# A nanobody interface with an SCP domain-containing protein

## The starting design

The starting design was a 114-residue nanobody modelled against an SCP domain-containing protein from *Adineta steineri*, possibly a single domain of it.

Target sequence: MIHYDDDNDDDEEDDDDEDEGAQRCAEQMARTGKLEHSPAEMRNLGRQTLGENFSASFQSELTGEKMVRKWMKEGKRYMFGFDGRKDTENFTQSVWQASREIGVGRARSEDGNWWYGVVVFDPPGNIPNQYSNNVFLPADKA

Starting nanobody: DVQLQESGGGLVQAGGSLRLSCAASGSIDDIFETGWWRQAPGKEREFVARIDDEGEKTLADSVKGRFTISIDSAENTLALQMNRLKPEDTAVYYCFAEDNFVYWGQGTQVTVSS

Backbone model:
Amino acid sequence: MIHYDDDNDDDEEDDDDEDEGAQRCAEQMARTGKLEHSPAEMRNLGRQTLGENFSASFQSELTGEKMVRKWMKEGKRYMFGFDGRKDTENFTQSVWQASREIGVGRARSEDGNWWYGVVVFDPPGNIPNQYSNNVFLPADKA
Amino acid sequence: DVQLQESGGGLVQAGGSLRLSCAASGSIDDIFETGWWRQAPGKEREFVARIDDEGEKTLADSVKGRFTISIDSAENTLALQMNRLKPEDTAVYYCFAEDNFVYWGQGTQVTVSS
């Protein structure tokens, strides 16, 4: 995680585009109540649609630490050396070696009961046939 | 998908105790957070208690000091110990589990008579 948007009114930094994209995605999830990948155009910052991890929590703040812990637990189901599945995609994106920048967004539902969180990744991960070069066992990286 | 099955509901007098259990299909260790919600007749479902995979517990203010939530990893179950029950605790109690999705059990009736 190389960049985190604070919510200060500081519009001087051009590298906030990822955070703005993630925030739009989180806000749509909060409006619709649907926990699914955002439309590609919401995650597009030019030529490439960003990778996306997402999570929801009910009546409990969804911190960045909590999101990462939830996504990393998917790693117990991941079969290293193979392309990932939908139920491990947040894990493989989180550890994707080629992804270098992130944007973070969080939003609450209108009734205040749900938190939705999104992290977008640039370059995107979870690309078919590229998992063995981007997702490693911890010992293999040492 | 996670399948959840509650048990332990029933009729109890005010001031009494009851212990609910929730059995999960698959390993409860793969779940990030689990807990209990309840729904009284004519009301919306309300939060009761949750516990995460690091053991951190959150309870609704209305049950703090009276209810205790726990996980038994060896039995792959979630439990809710309910003490000093009040008529207001009467509800269908639902087990839930959360990874990036939320899963619900079928519910078990708890009735507290005055």

Residues are numbered sequentially along each chain, without an antibody numbering scheme. The binder sat across a helix and neighbouring strands of the target. Its Phe32, in CDR1, lay against the helix's basic residues Lys66, Arg69, Lys70 and Lys73, which formed salt bridges with binder Glu33, Asp53, Glu54 and Glu98. In CDR3, Asn100 hydrogen-bonded to target Ser55 and Glu74, while binder Trp37 and Val102 met the strand residues Phe58 and Trp114, respectively.

All structures and binding effects were computed rather than measured, and may be mistaken. Each candidate was built on and compared with the template, the best design up to that point.

## The loops facing the helix and strands

Candidate 1, Asp52Trp/Asp99Tyr/Asn100Phe, was predicted to bind more weakly than the starting template. Binder Asp52 had made no stable contact, Asp99 had a backbone hydrogen bond to target Lys70, and Asn100 bonded to target Ser55 and Glu74. Phenylalanine cannot reproduce an amide's hydrogen bonds, a plausible cost, but the candidate could not be placed reliably.

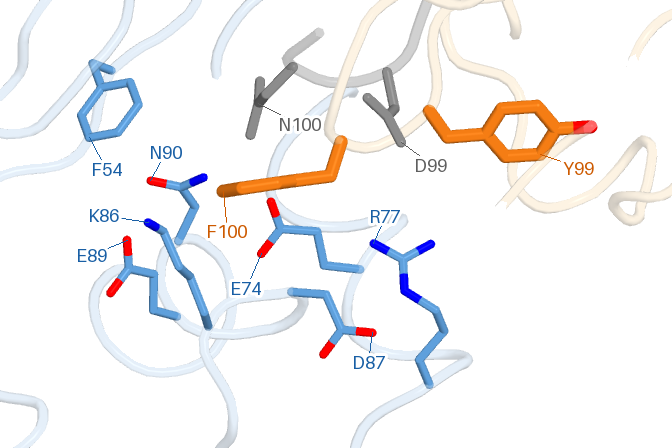
Asn100Phe and Asp99Tyr are overlaid on the template's pose near target Phe54, Glu74 and Asn90, with old side chains gray, new ones orange and target residues blue. In every panel, a dashed line is a polar contact in that particular model; a bond that most other predictions lack is treated as absent in the text.

Arg50Pro/Asp52Glu, candidate 2, was expected to hurt. Binder Arg50 had hydrogen-bonded to the backbone of target Phe58, despite lying near the like charge of target Lys66. Proline cannot donate that bond and may distort the binder's backbone, although no dependable pose supported either explanation.

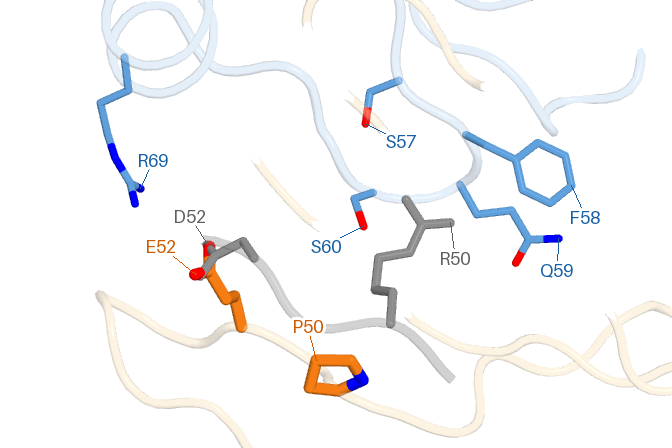
Arg50Pro and Asp52Glu are shown with target Ser57, Phe58, Gln59, Ser60 and Arg69.

Candidate 3, Asp29Ser/Asp30Glu/Ile31Phe, was predicted to be tolerated without benefit and was not kept. Binder position 29 went from a backbone hydrogen bond with target Lys73 to a glancing contact, and positions 30 and 31 remained peripheral. Such loose engagement may explain the tolerance.

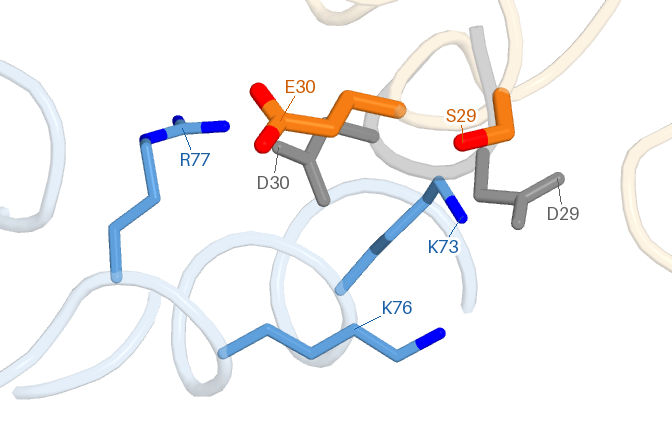
Asp30Glu and Asp29Ser appear beside target Lys73, Lys76 and Arg77.

By the model, Phe32Thr/Asn100Ala/Phe101Leu made candidate 4 less likely to bind. It removed both the ring lying against the target helix and the amide bonded to target Ser55 and Glu74, whereas binder Phe101 had only grazed target Leu35. The first two losses seemed the likelier causes, but the new contacts were uncertain.

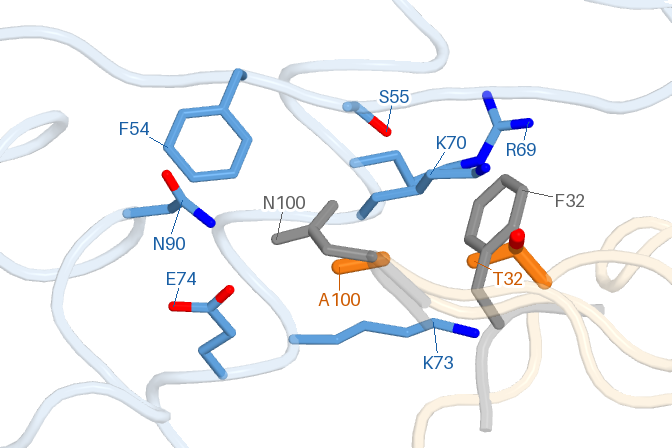
Asn100Ala and Phe32Thr are shown with target Ser55, Arg69, Lys70, Lys73 and Glu74.

Candidate 5, Ile31Leu/Phe32Arg, was predicted to bind far more weakly. Binder Ile31 had merely brushed target Lys73, while Phe32 had rested on the helix's basic side chains. No reliable pose emerged, but a ring can cover the nonpolar stems of lysine and arginine, whereas another positive charge would probably be repelled.

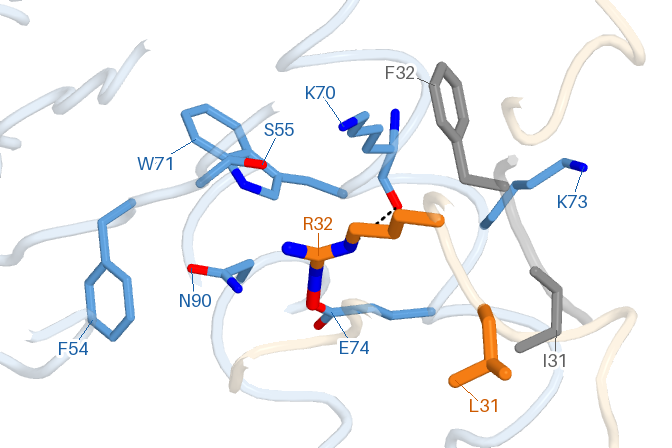
Phe32Arg and Ile31Leu are drawn with target Phe54, Lys70, Trp71, Lys73 and Glu74.

In candidate 6, Asp53Asn/Phe101Ile was predicted to be damaging. Binder Asp53 had formed salt bridges with target Arg69 and Lys73, which a neutral amide cannot do. That loss may have mattered more than altering the faint contact between binder Phe101 and target Leu35, although the new arrangement was unresolved.

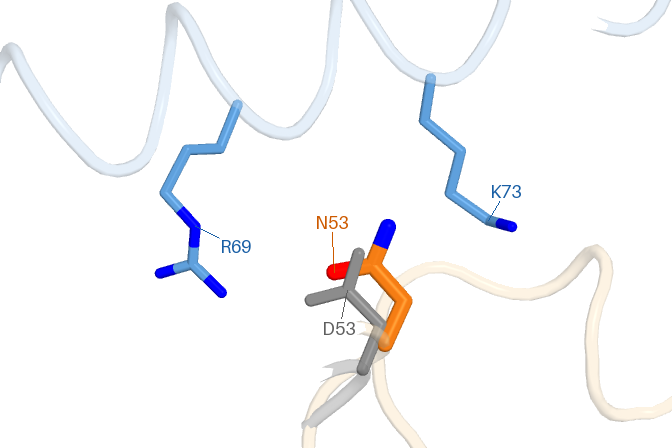
Asp53Asn is shown with target Arg69 and Lys73.

## The CDR1 and CDR2 edges

Candidate 7, Asp30Asn/Ile31Leu, was predicted to bind more tightly and became the template. Binder Asp30 had only skimmed target Lys73, Lys76 and Arg77, whereas Asn30 settled against Arg77. Binder Leu31, like the isoleucine before it, scarcely reached target Lys73. This comparison alone could not assign the gain to either mutation.

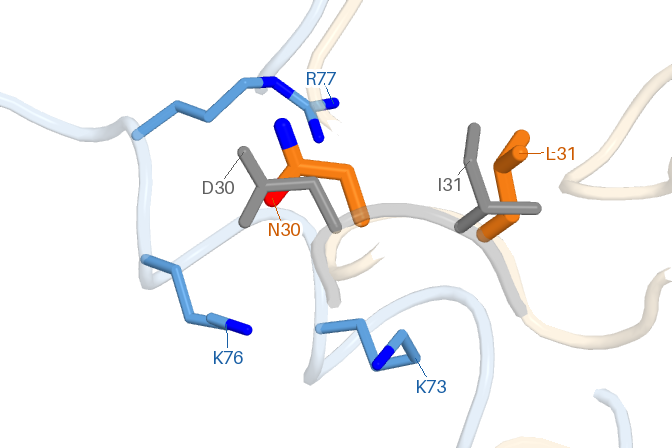
Asp30Asn and Ile31Leu appear with target Lys73, Lys76 and Arg77.

The reversion Asn30Asp, candidate 8, left predicted binding about the same, and the template kept Asn30. Packing against target Arg77 gave way to the earlier light contacts, so it apparently counted for little. By inference, binder Leu31 contributed to the preceding gain, though its contacts did not show how.

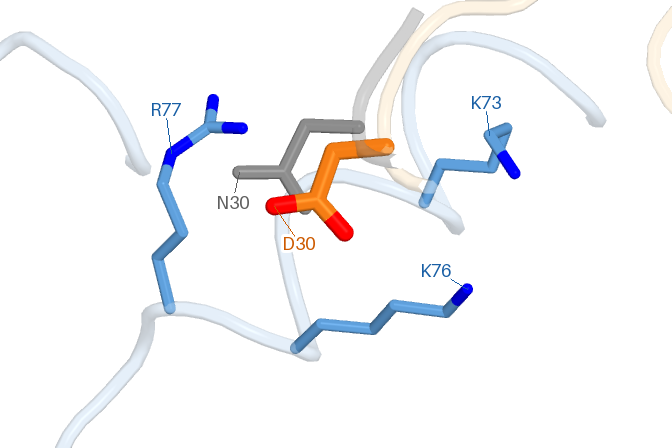
Asn30Asp is drawn beside target Lys73, Lys76 and Arg77.

Glu54Gln, candidate 9, was expected to make little difference and was not adopted. Binder Glu54 had lain against target Arg69 and formed a salt bridge with it, while glutamine hardly made contact. The bridge may have been dispensable because binder Asp53 also paired with that arginine.

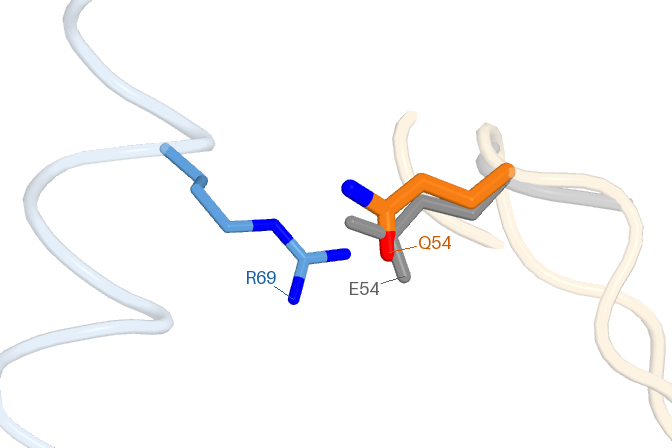
Glu54Gln is shown with target Arg69.

## CDR3 and the surrounding contacts

Candidate 10, Phe32His/Asn100Leu, was far less likely to bind, by the model. In the template, Phe32 covered target Lys66, Arg69 and Lys70, and Asn100 hydrogen-bonded to target Ser55, Trp71 and Glu74, with a main-chain bond to target Ala56. Histidine offers a smaller, more polar ring, and leucine's side chain cannot hydrogen-bond. Either could have been responsible, and the candidate had no trustworthy pose.

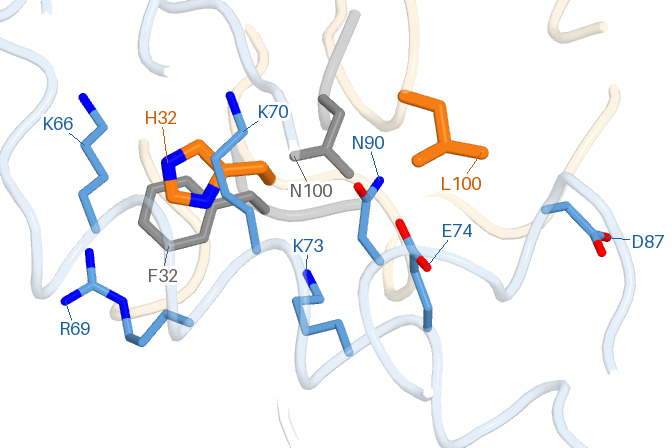
Asn100Leu and Phe32His appear with target Lys66, Arg69, Lys70, Lys73 and Glu74.

Asp52Asn/Lys57Thr/Val102Gly was predicted to be advantageous, making candidate 11 the template. Binder positions 52 and 57 had no persistent contact before or after. Val102 had pressed against target Ser57, Phe58 and Trp114, whereas glycine only brushed Trp114. Elsewhere, binder Phe96 gained packing with target Trp114 and binder Trp37 a hydrogen bond to target Gln59, while binder Asp29 lost a backbone bond to target Lys76. Removing the valine may have let the neighbouring rings settle closer, but that mutation was never tested alone.

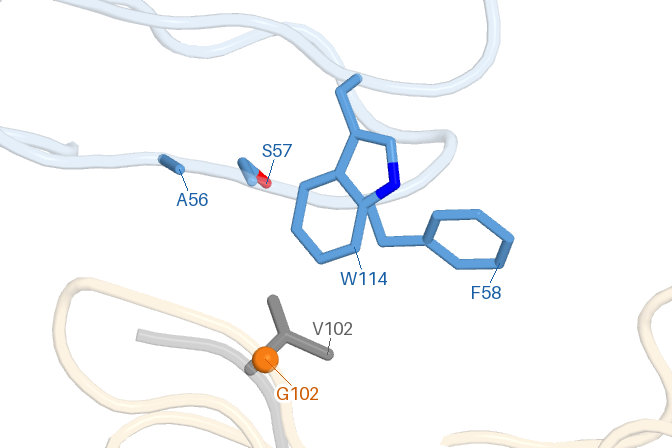
Val102Gly is shown with target Ala56, Ser57, Phe58 and Trp114.

Candidate 12, Asp99Glu/Asn100Asp/Phe101Tyr, was predicted to bind more weakly. Binder position 99 kept its backbone bond to target Lys70. Tyr101 extended the packing from target Leu35 to Ala56, Trp114 and Tyr116, and hydrogen-bonded to target Tyr116 and the Gly33 backbone. Binder Asp100, however, retained only the main-chain bond to target Ala56 and placed a negative charge near target Glu74. Repulsion and lost hydrogen bonds probably outweighed the added contacts.

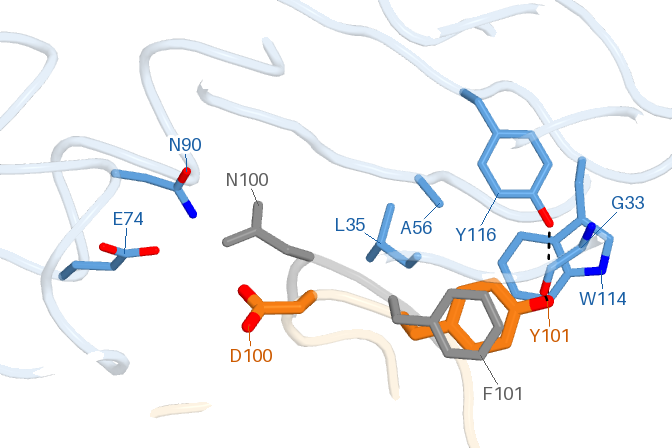
Asn100Asp and Phe101Tyr are drawn with target Gly33, Leu35, Ala56, Glu74, Trp114 and Tyr116.

Asp53Tyr/Phe101Leu, candidate 13, was expected to hurt. Binder Tyr53 still leaned on target Lys73 but lacked the salt bridges to it and to Arg69. Leu101 contacted target Phe54 as well as Leu35. Binder Asn100 lost its bond to target Glu74 and gained one to the Phe54 backbone, and binder Asn30 gained a backbone bond to target Lys73. As in candidate 6, the missing acid was a plausible cause, but both candidates also changed position 101.

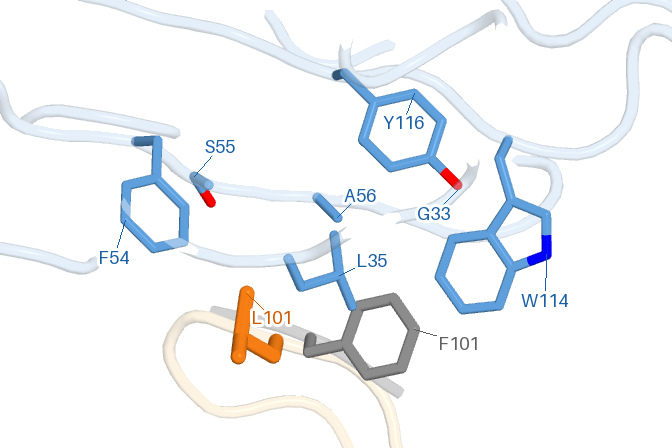
Phe101Leu appears among target Leu35, Phe54, Ala56, Trp114 and Tyr116.

Phe32Pro alone, in candidate 14, was predicted to be severely damaging. Proline met target Lys70 and Lys73 but no longer covered Lys66 or Arg69. Binder Trp37 also lost its hydrogen bond to target Gln59, and binder Glu54 and Glu98 lost salt bridges to target Arg69 and Lys66, respectively. The phenylalanine thus appeared to help seat the wider interface, although proline's backbone constraint may have added to the damage.

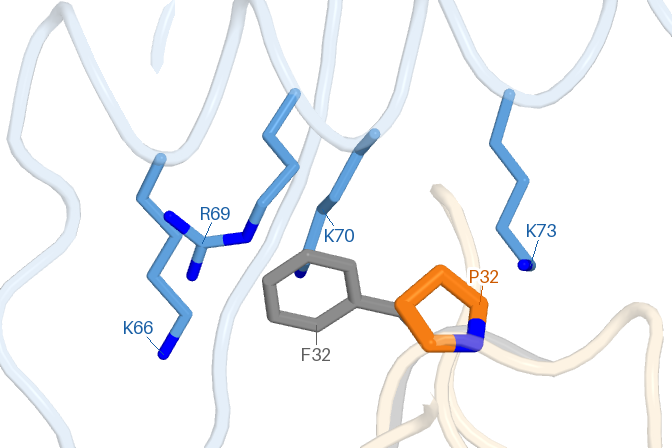
Phe32Pro is shown against target Lys66, Arg69, Lys70 and Lys73.

With Glu98Phe, candidate 15 was predicted to bind much more weakly. Binder Glu98 had linked strand and helix, hydrogen-bonding to target Ser57 and the Phe58 backbone while forming salt bridges with target Lys66 and Lys70. The candidate could not be positioned with confidence, but a bulky nonpolar ring can supply none of these bonds, which probably explained the loss.

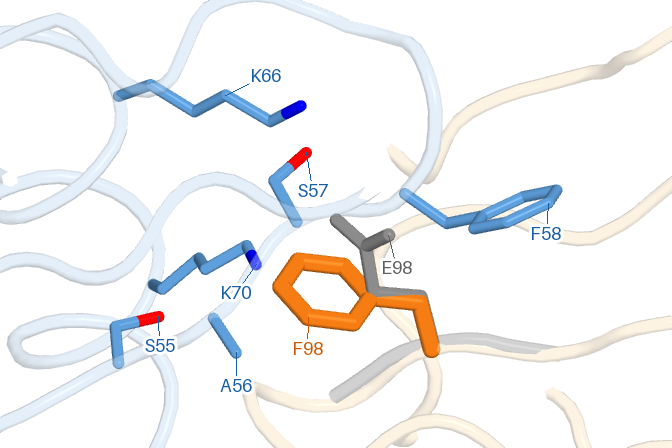
Glu98Phe is overlaid on the template's pose near target Ser57, Phe58, Lys66 and Lys70.

Candidate 16, Phe101Tyr, was expected to help and was carried forward. Phenylalanine had rested on target Leu35, and tyrosine reached target Phe54 too. Leucine had contacted the same pair in candidate 13, though alongside another mutation, so the ring or its hydroxyl may also have mattered. The result suggested that candidate 12 had suffered from its other mutations, most plausibly Asn100Asp.

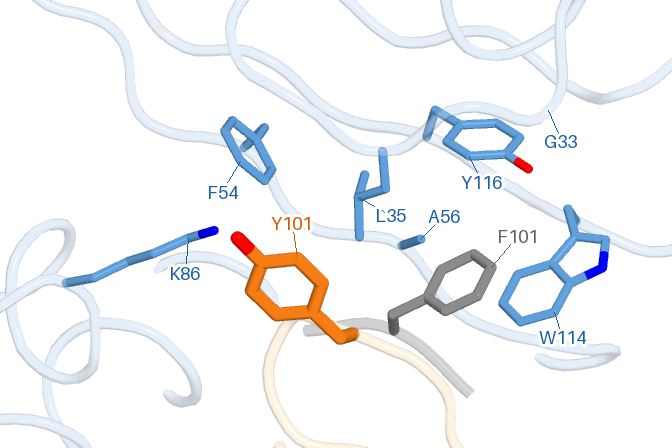
Phe101Tyr is drawn with target Leu35, Phe54, Ala56, Trp114 and Tyr116.

## The whole interface

Candidate 16 was the best design overall, carrying Asp30Asn/Ile31Leu/Asp52Asn/Lys57Thr/Phe101Tyr/Val102Gly. It was predicted to bind far more tightly than the start, with moderate confidence in the modelled interface.

Final nanobody: DVQLQESGGGLVQAGGSLRLSCAASGSIDNLFETGWWRQAPGKEREFVARINDEGETTLADSVKGRFTISIDSAENTLALQMNRLKPEDTAVYYCFAEDNYGYWGQGTQVTVSS

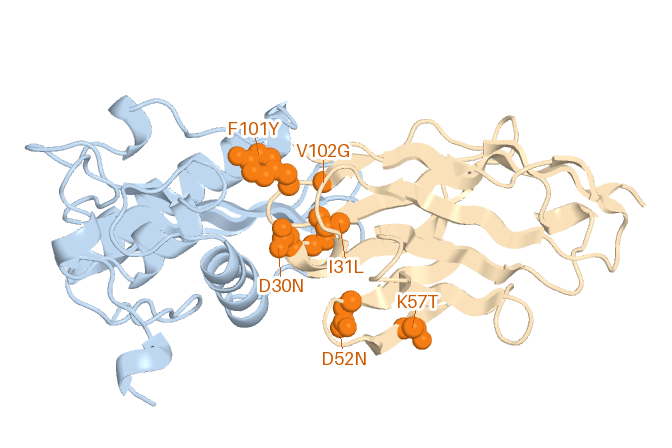
The final complex is shown with the target pale blue, the binder pale orange and side chains that differ from the start as orange spheres.

The predictions favoured a binder that met the basic helix with an aromatic ring flanked by acids. Single mutations gave the clearest support to binder Phe32 and Glu98. Combined mutations also pointed to an acid at position 53 and to the neutral amide of Asn100, which bonded to target Ser55, Trp71 and Glu74. Beside the target's strands, the model preferred tyrosine at binder position 101 and possibly a minimal residue at 102, with binder Trp37, Phe96 and Trp104 gathered on target Phe58. Binder positions 29, 30 and 54 tolerated the replacements tried.

The changes to avoid, by these predictions, were proline at binder position 32 and a nonpolar ring at 98. Less directly, the predictions also argued against positive or polar residues at 32, proline at 50, loss of charge at 53, and acidic or nonpolar side chains at 100.